The target is an HTH gntR-type domain-containing protein from Eubacteriales: MMNWAIDTKERLYQKLADEIFFRVLHGEFPPGSKLPSRTVLIKEANTSQDTLRKALVQLTVQKVLFKTRQGVYVTSDEQVLKKVRQQYIERTISKCQSALKKVNCEANIQIENEFE

The starting binder is a nanobody (VHH): QVQLVESGGGLVQAGGSLRLSCAASGNTYINNVMGWYRQTPGSQRELVATISSGGRYYAGNTNYVDSVKGRFTISGDNAKNTVYLQMSSLKPEDTAVYYCNLETESSRTGDSIDYWGQGTQVTVSS

The two are predicted to dock like this:
């Protein structure tokens, strides 16, 4: 029996969560502001209700977003944003290193972070 | 249109357990997500856990914040439109008002509609 583990599951909501997070970092969704409605986000991101729901839950778990009686809001906590940014960077480096290892390449990937 | 009734809160010593219940009444059509949030005075409501509560194909699809993983379990009884939060290994920092939330989709606009319960107090003494 062949035991090739090909992961065909792609987490579209992870990509969407990242895209929303980038817009938070870049100021399109300013700190403390109310996130656009689901209808607006679905149209702009060309996504589904289910994918968006999962993305928003992830961002809420990460405390980038928080839910109130009036809607979903973007955090004003700069330390939260810094932490999530760092997590994204680390995940990205890890994926790169893992991919290089699959082709028998050992590379030292460095990111210069002068403004921490 | 939708009413949420929480129960099961109370005073418990650290290390103890409580089970919260949230019964939903009214129209709870597909794509419903239920969850628990908690709040202390002066803070924003914090997500605790979510579960798909009778939406398509997501029975048992749960999410937790890191601070409660391994200690809290969210579950549902779709026949009763009820979700539960089993809280174990409770800590004083779990002290808060716990709110049930039901998120549904408007059939007219497609936007989300959120319903909130009145909250139940959980107090964990050291």

Residues are numbered sequentially along each chain, without an antibody numbering scheme. The site combines the target's basic R38, R53, K67 and R69 with polar Q49 and a largely nonpolar patch of V57, T60, V61 and F66. The nanobody's framework covers that patch, while its acidic CDR3 loop reaches R38, T39, Q49 and K67.

However plausible, all structures and binding effects here are computed, not measured. Each mutant is built on and compared with the current lead, initially the starting nanobody.

## Mutant 1: S112E

With S112E, predicted affinity decreases. The binder's S112, in CDR3, rests against target R38. Glutamate might seem a natural partner for arginine, but the mutant cannot be placed reliably on the target. Its charge or length may be unwelcome in this already acidic loop.

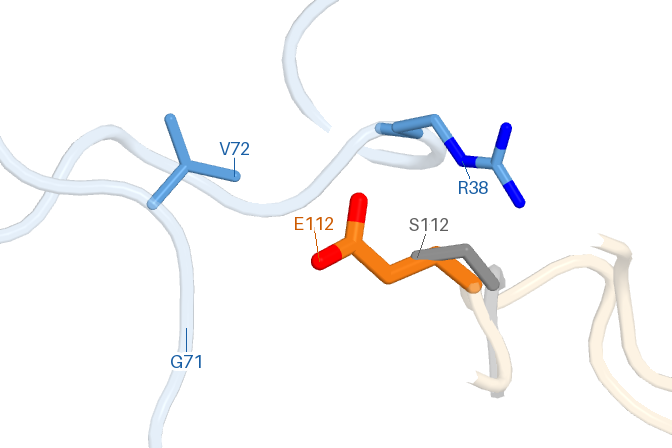
S112E beside target R38, G71 and V72, with the old side chain gray, the new one orange and target residues blue. Only one of the repeated predictions is pictured each time, with dashes for its possible hydrogen bonds; only those that persist from model to model count as bonds in the text.

## Mutant 2: E103D

E103D leaves computed binding about the same and is not kept. In CDR3, E103 forms salt bridges with target R38 and K67. The shorter aspartate preserves both and adds one to R53, but binder D111 loses its hydrogen bonds to target T39, perhaps offsetting the gain.

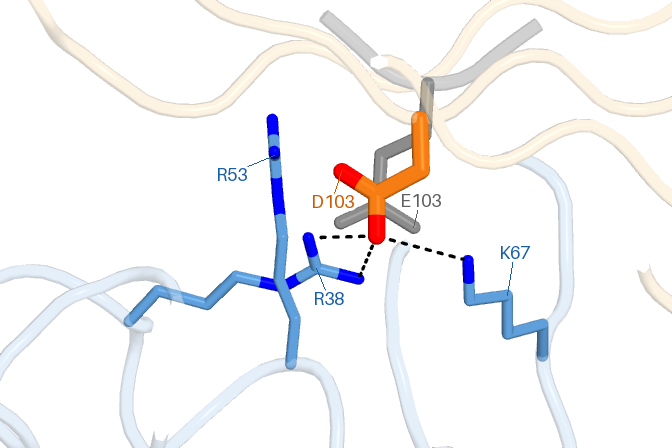
E103D with target R38, R53 and K67.

## Mutant 3: E103W

Predicted affinity falls with E103W. Tryptophan is bulky and uncharged, so it cannot reproduce the salt bridges to target R38 and K67. Their loss is a likely cause, although the mutant's own contacts are uncertain.

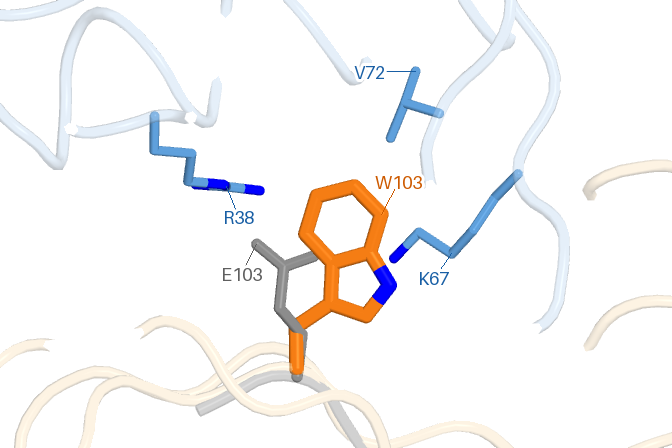
E103W overlaid on the earlier complex, with target R38, K67 and V72.

## Mutant 4: Y58W + N101E

Computed binding goes down for Y58W + N101E. Y58 in CDR2 has no consistent target contact, whereas N101 in CDR3 hydrogen-bonds to target K67. Glutamate could in principle pair with that lysine, but no dependable complex emerges, and neither change can be blamed separately.

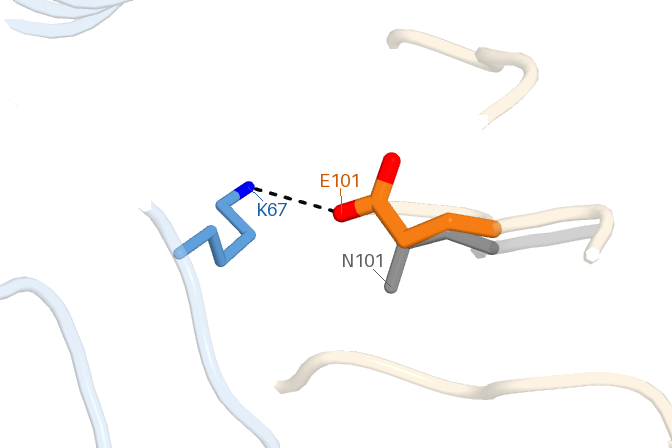
N101E with target K67.

## Mutant 5: S52E + G110E

S52E + G110E makes little difference to predicted affinity, so the current lead stands. In CDR2, S52 only grazes target R53, and glutamate turns this into a salt bridge. CDR3 position 110 retains its backbone hydrogen bond to target Q49. The new bridge may be worth little, or the two changes may cancel.

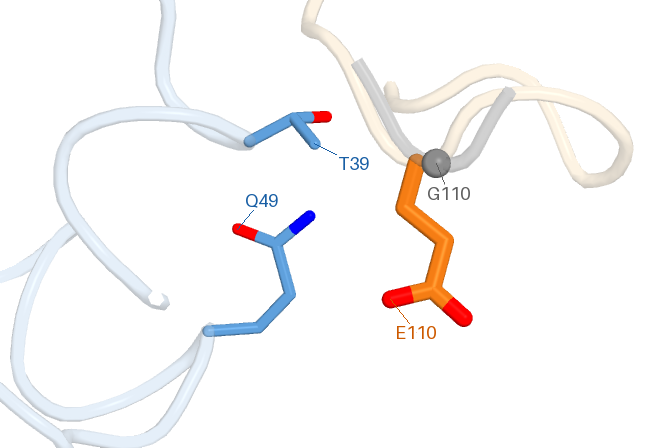
G110E with target T39 and Q49.

## Mutant 6: E103Y + D111R

E103Y + D111R lowers predicted affinity. Two CDR3 acids disappear: E103, which bridges target R38 and K67, and D111, which hydrogen-bonds to target T39. The new binding geometry is unclear, but a less negative loop plausibly suits this basic surface less well.

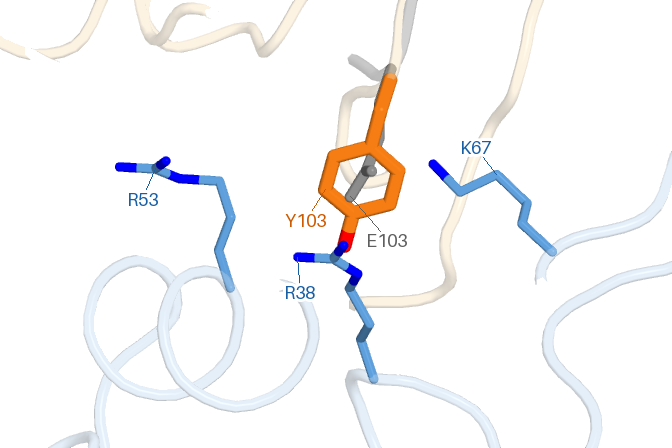
E103Y overlaid on the earlier complex, with target R38, R53 and K67.

## Mutant 7: E105I

With E105I, computed binding goes down. E105 in CDR3 lies against target Q49 and hydrogen-bonds to it. An isoleucine side chain cannot make that bond, which may matter in this version of the loop, though the mutant's placement is too uncertain to tell.

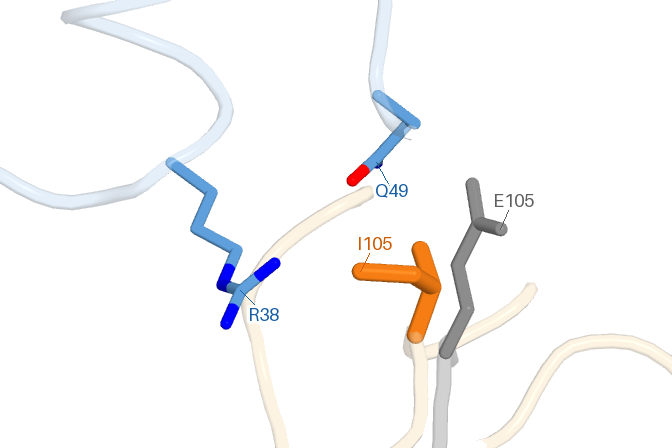
E105I overlaid on the earlier complex, with target R38 and Q49.

## Mutant 8: S52D

Predicted affinity increases with S52D, and this mutant becomes the current lead. Serine's glancing contact with target R53 gives way to a salt bridge, the likely source of the gain. Glutamate also makes this bridge, but it comes paired with G110E, so we cannot conclude that the shorter acid is preferred.

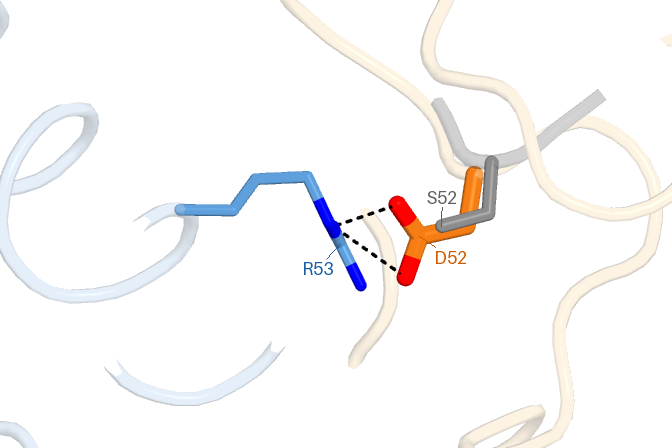
S52D with target R53.

## Mutant 9: S112A

S112A raises predicted affinity and is carried forward. Alanine sits against target R38 as serine does, and neighboring binder D111 now also packs against target T39. The hydroxyl appears dispensable, perhaps because a methyl group suits the nonpolar stretch of arginine's side chain.

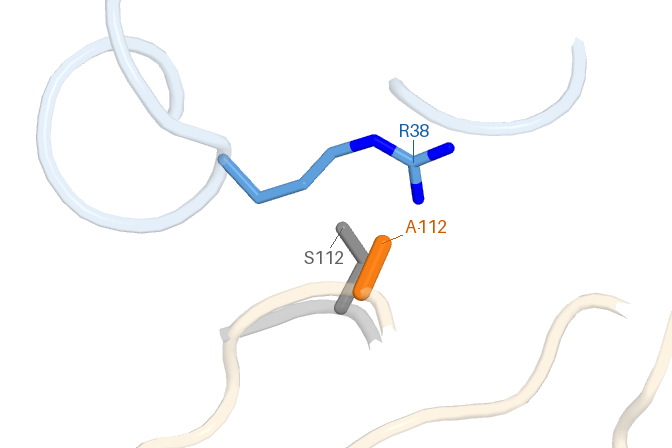
S112A with target R38.

## Mutant 10: V33L + S106D

Computed binding goes up with V33L + S106D, and both changes enter the current lead. In CDR1, V33 contacts target R53, and the longer leucine reaches V57 as well. CDR3 position 106 has no stable contact before or after, while binder D111 loses a hydrogen bond to the backbone of target R38. Extra hydrophobic packing could explain the gain, but so could added negative charge near a basic site.

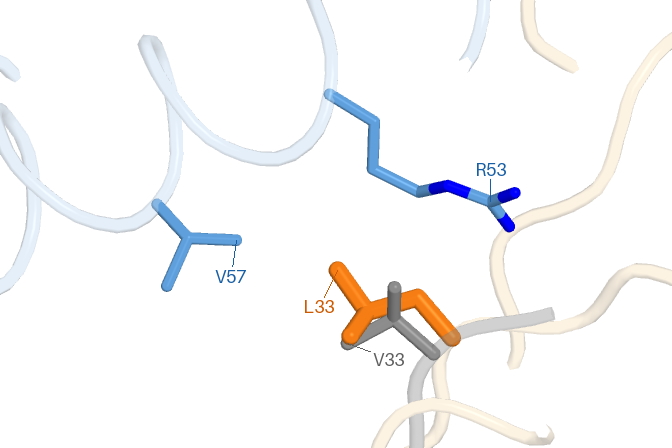
V33L with target R53 and V57.

## Mutant 11: G110D

G110D decreases predicted affinity and is dropped. The backbone hydrogen bond to target Q49 survives, but nearby packing shifts: binder A112 settles more closely on target R38, while D111 no longer packs against T39. These mixed effects do not clearly explain the decline.

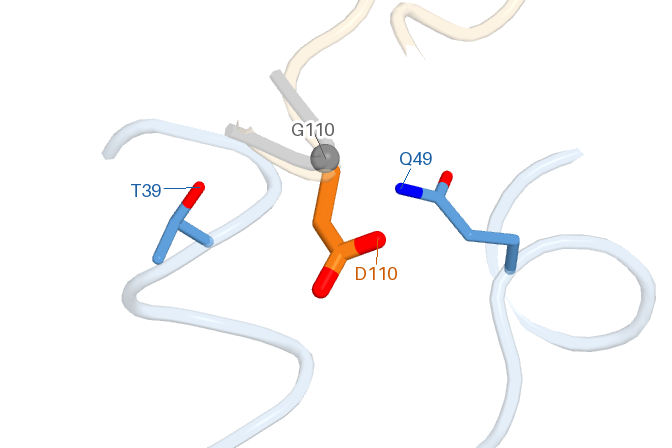
G110D with target T39 and Q49.

## Mutant 12: A112V

Computed binding holds steady with A112V, so alanine stays. In the current lead A112 only brushes target R38, and valine makes fuller contact. Binder D111 trades its packing against target T39 for a hydrogen bond to the R38 backbone. Position 112 apparently accepts either small nonpolar residue.

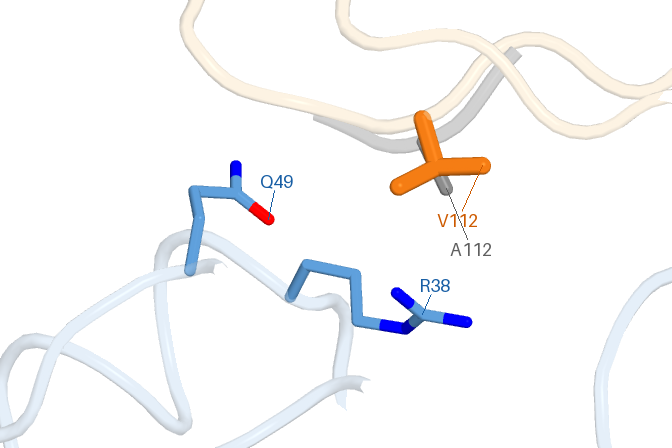
A112V with target R38 and Q49.

## Mutant 13: N32S

N32S leaves predicted affinity essentially unchanged and is not adopted. N32 in CDR1 makes marginal contact with target R53, and serine has no consistent partner, suggesting a peripheral position. Binder E105 gains a hydrogen bond to target Q49 without evident benefit.

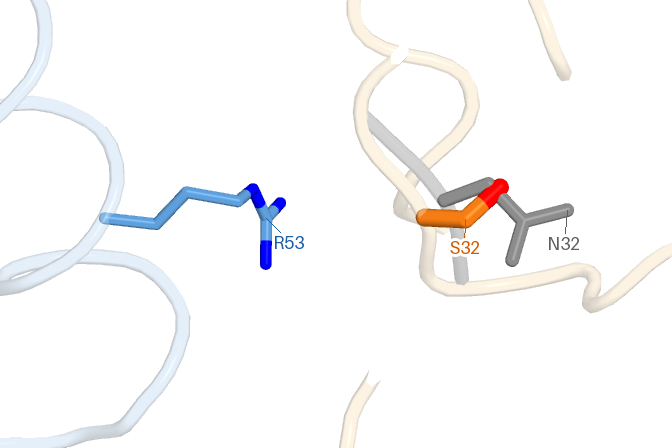
N32S with target R53.

## Mutant 14: E103D + E105I

Predicted affinity rises with E103D + E105I, giving a new current lead. D103 keeps the salt bridges to target R38 and K67 and engages R53 through a salt bridge, a backbone hydrogen bond and packing. Where E105 lies against only Q49, I105 spreads across target Q49, D50 and R53. Binder N31 gains a hydrogen bond to R53, and binder D52 no longer sits near the like-charged D50, although D111 loses its hydrogen bonds to T39.

In the starting nanobody, E103D alone is neutral and E105I alone is unfavorable. The two may cooperate to seat the loop around R53, or they may depend on the changes adopted since. A substitution's effect need not transfer between backgrounds.

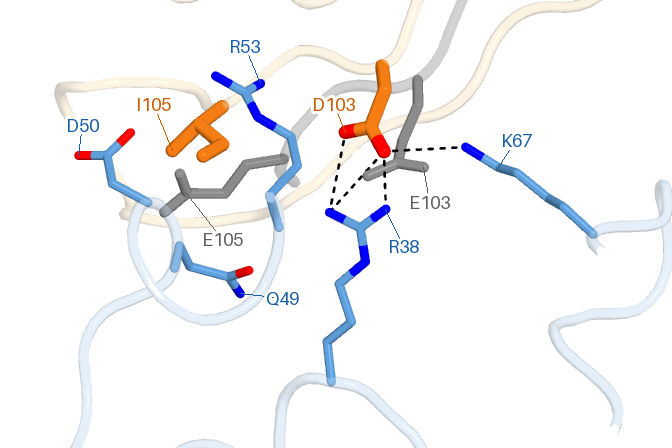
E103D + E105I with target R38, Q49, D50, R53 and K67.

## Mutant 15: N31W + L33D

Computed binding goes down sharply with N31W + L33D. In the current lead's CDR1, N31 hydrogen-bonds to target D50 and R53, and L33 lies against R53. The mutant has no trustworthy bound arrangement. A bulky ring replaces a compact polar group and a charge replaces a hydrophobic contact, and either could disrupt the fit.

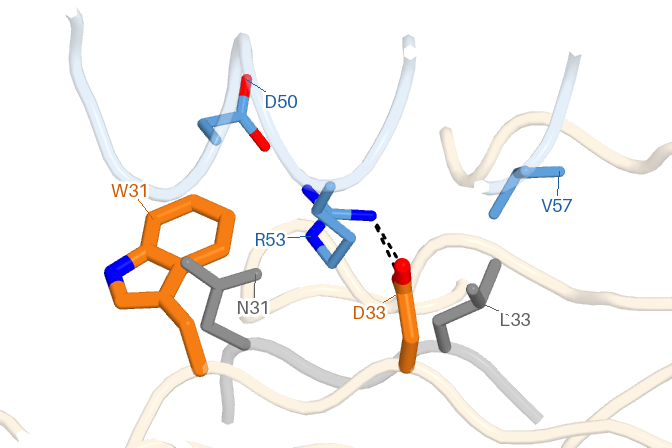
N31W + L33D with target D50, R53 and V57.

## Mutant 16: N31A + L33R

For N31A + L33R, predicted affinity falls steeply. Alanine removes the amide that bonds to target D50 and R53, while arginine puts positive charge where leucine meets R53. Lost hydrogen bonds and repulsion are reasonable suspects, but the complex is too poorly defined to confirm either.

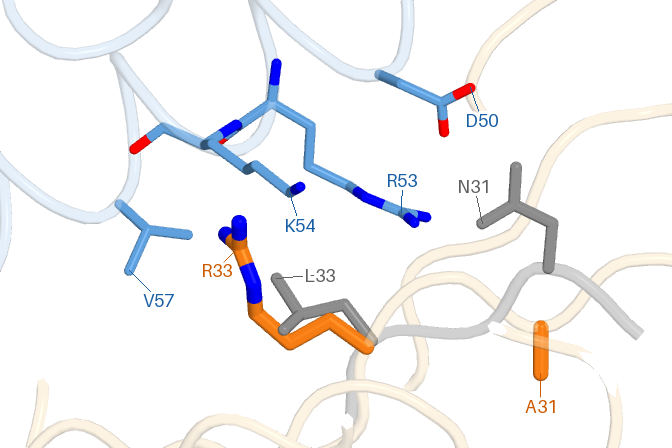
N31A + L33R overlaid on the earlier complex, with target D50, R53, K54 and V57.

## Mutant 17: N32S + G110D

Predicted affinity decreases with N32S + G110D. Position 32 still skims target R53, and position 110 keeps its backbone hydrogen bond to Q49. Elsewhere, binder D103 loses its salt bridge, backbone bond and packing with R53. That loss may outweigh the contacts gained by binder D111 with T39 and D114 with K67. The earlier single changes make G110D the likelier cause.

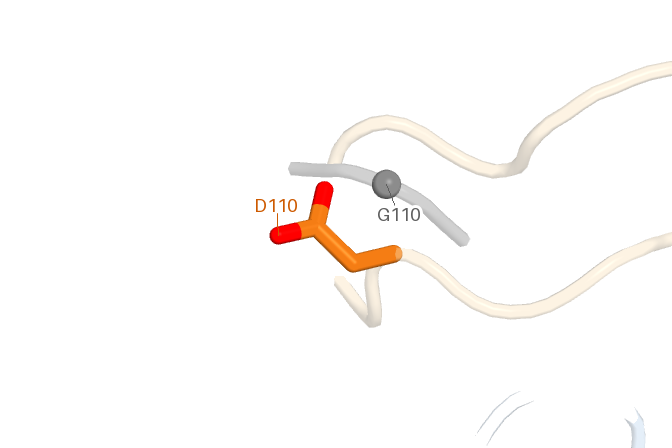
G110D, with the earlier binder overlaid on the new pose and no target residue near enough to draw.

## Mutant 18: T104S + G110D

T104S + G110D leaves computed binding roughly level, and neither change is kept. In CDR3, both threonine and serine at 104 only graze target R53. D110 replaces glycine's backbone hydrogen bond with a bond to the backbone of target Q49 and packs against that residue, which may explain why aspartate is tolerated here.

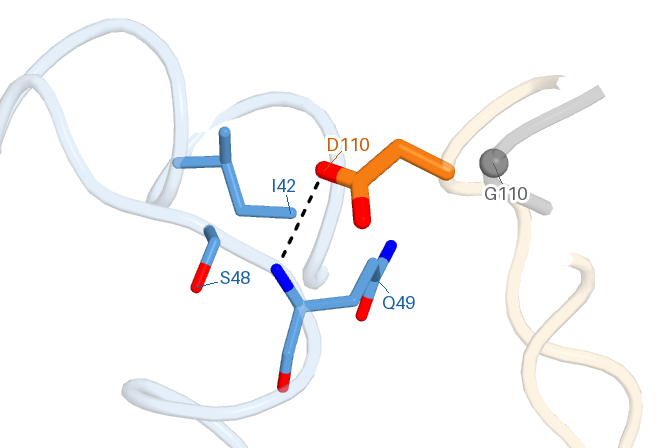
G110D with target I42, S48 and Q49.

## The final design

The best design overall is mutant 14, carrying V33L + S52D + E103D + E105I + S106D + S112A. Its predicted affinity is far above the starting nanobody's, and its interface is modelled with confidence.

Its sequence is: QVQLVESGGGLVQAGGSLRLSCAASGNTYINNLMGWYRQTPGSQRELVATIDSGGRYYAGNTNYVDSVKGRFTISGDNAKNTVYLQMSSLKPEDTAVYYCNLDTIDSRTGDAIDYWGQGTQVTVSS

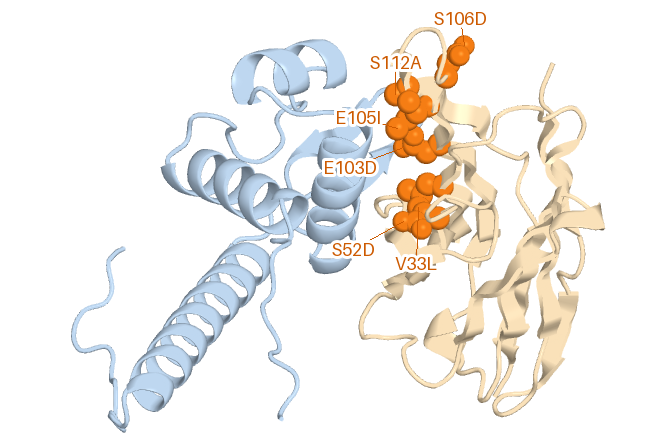
The final complex, with the target pale blue, the binder pale orange and side chains that differ from the start as orange spheres.

## What this target wants

The predictions favor well-placed acids facing the target's R38, R53 and K67. Binder D103 bridges all three, D114 also pairs with K67, and aspartate at 52 helps when introduced near R53. Around R53, they also favor hydrogen bonding from binder N31 and aliphatic packing from L33 and I105, the last beneficial only alongside D103 in the improved background. A small nonpolar residue at 112 suits target R38. The untested framework residues Y37, Q44, L47, N63 and W116 supply packing across the target's V57 to R69 stretch.

The predictions argue against aromatic residues at 103, glutamate at 112, and replacing N31 while putting a charge at 33. Glycine is the safest choice at 110, since no mutant with an acid there improves computed binding. Even on this basic surface, the value of a negative charge depends on where it sits.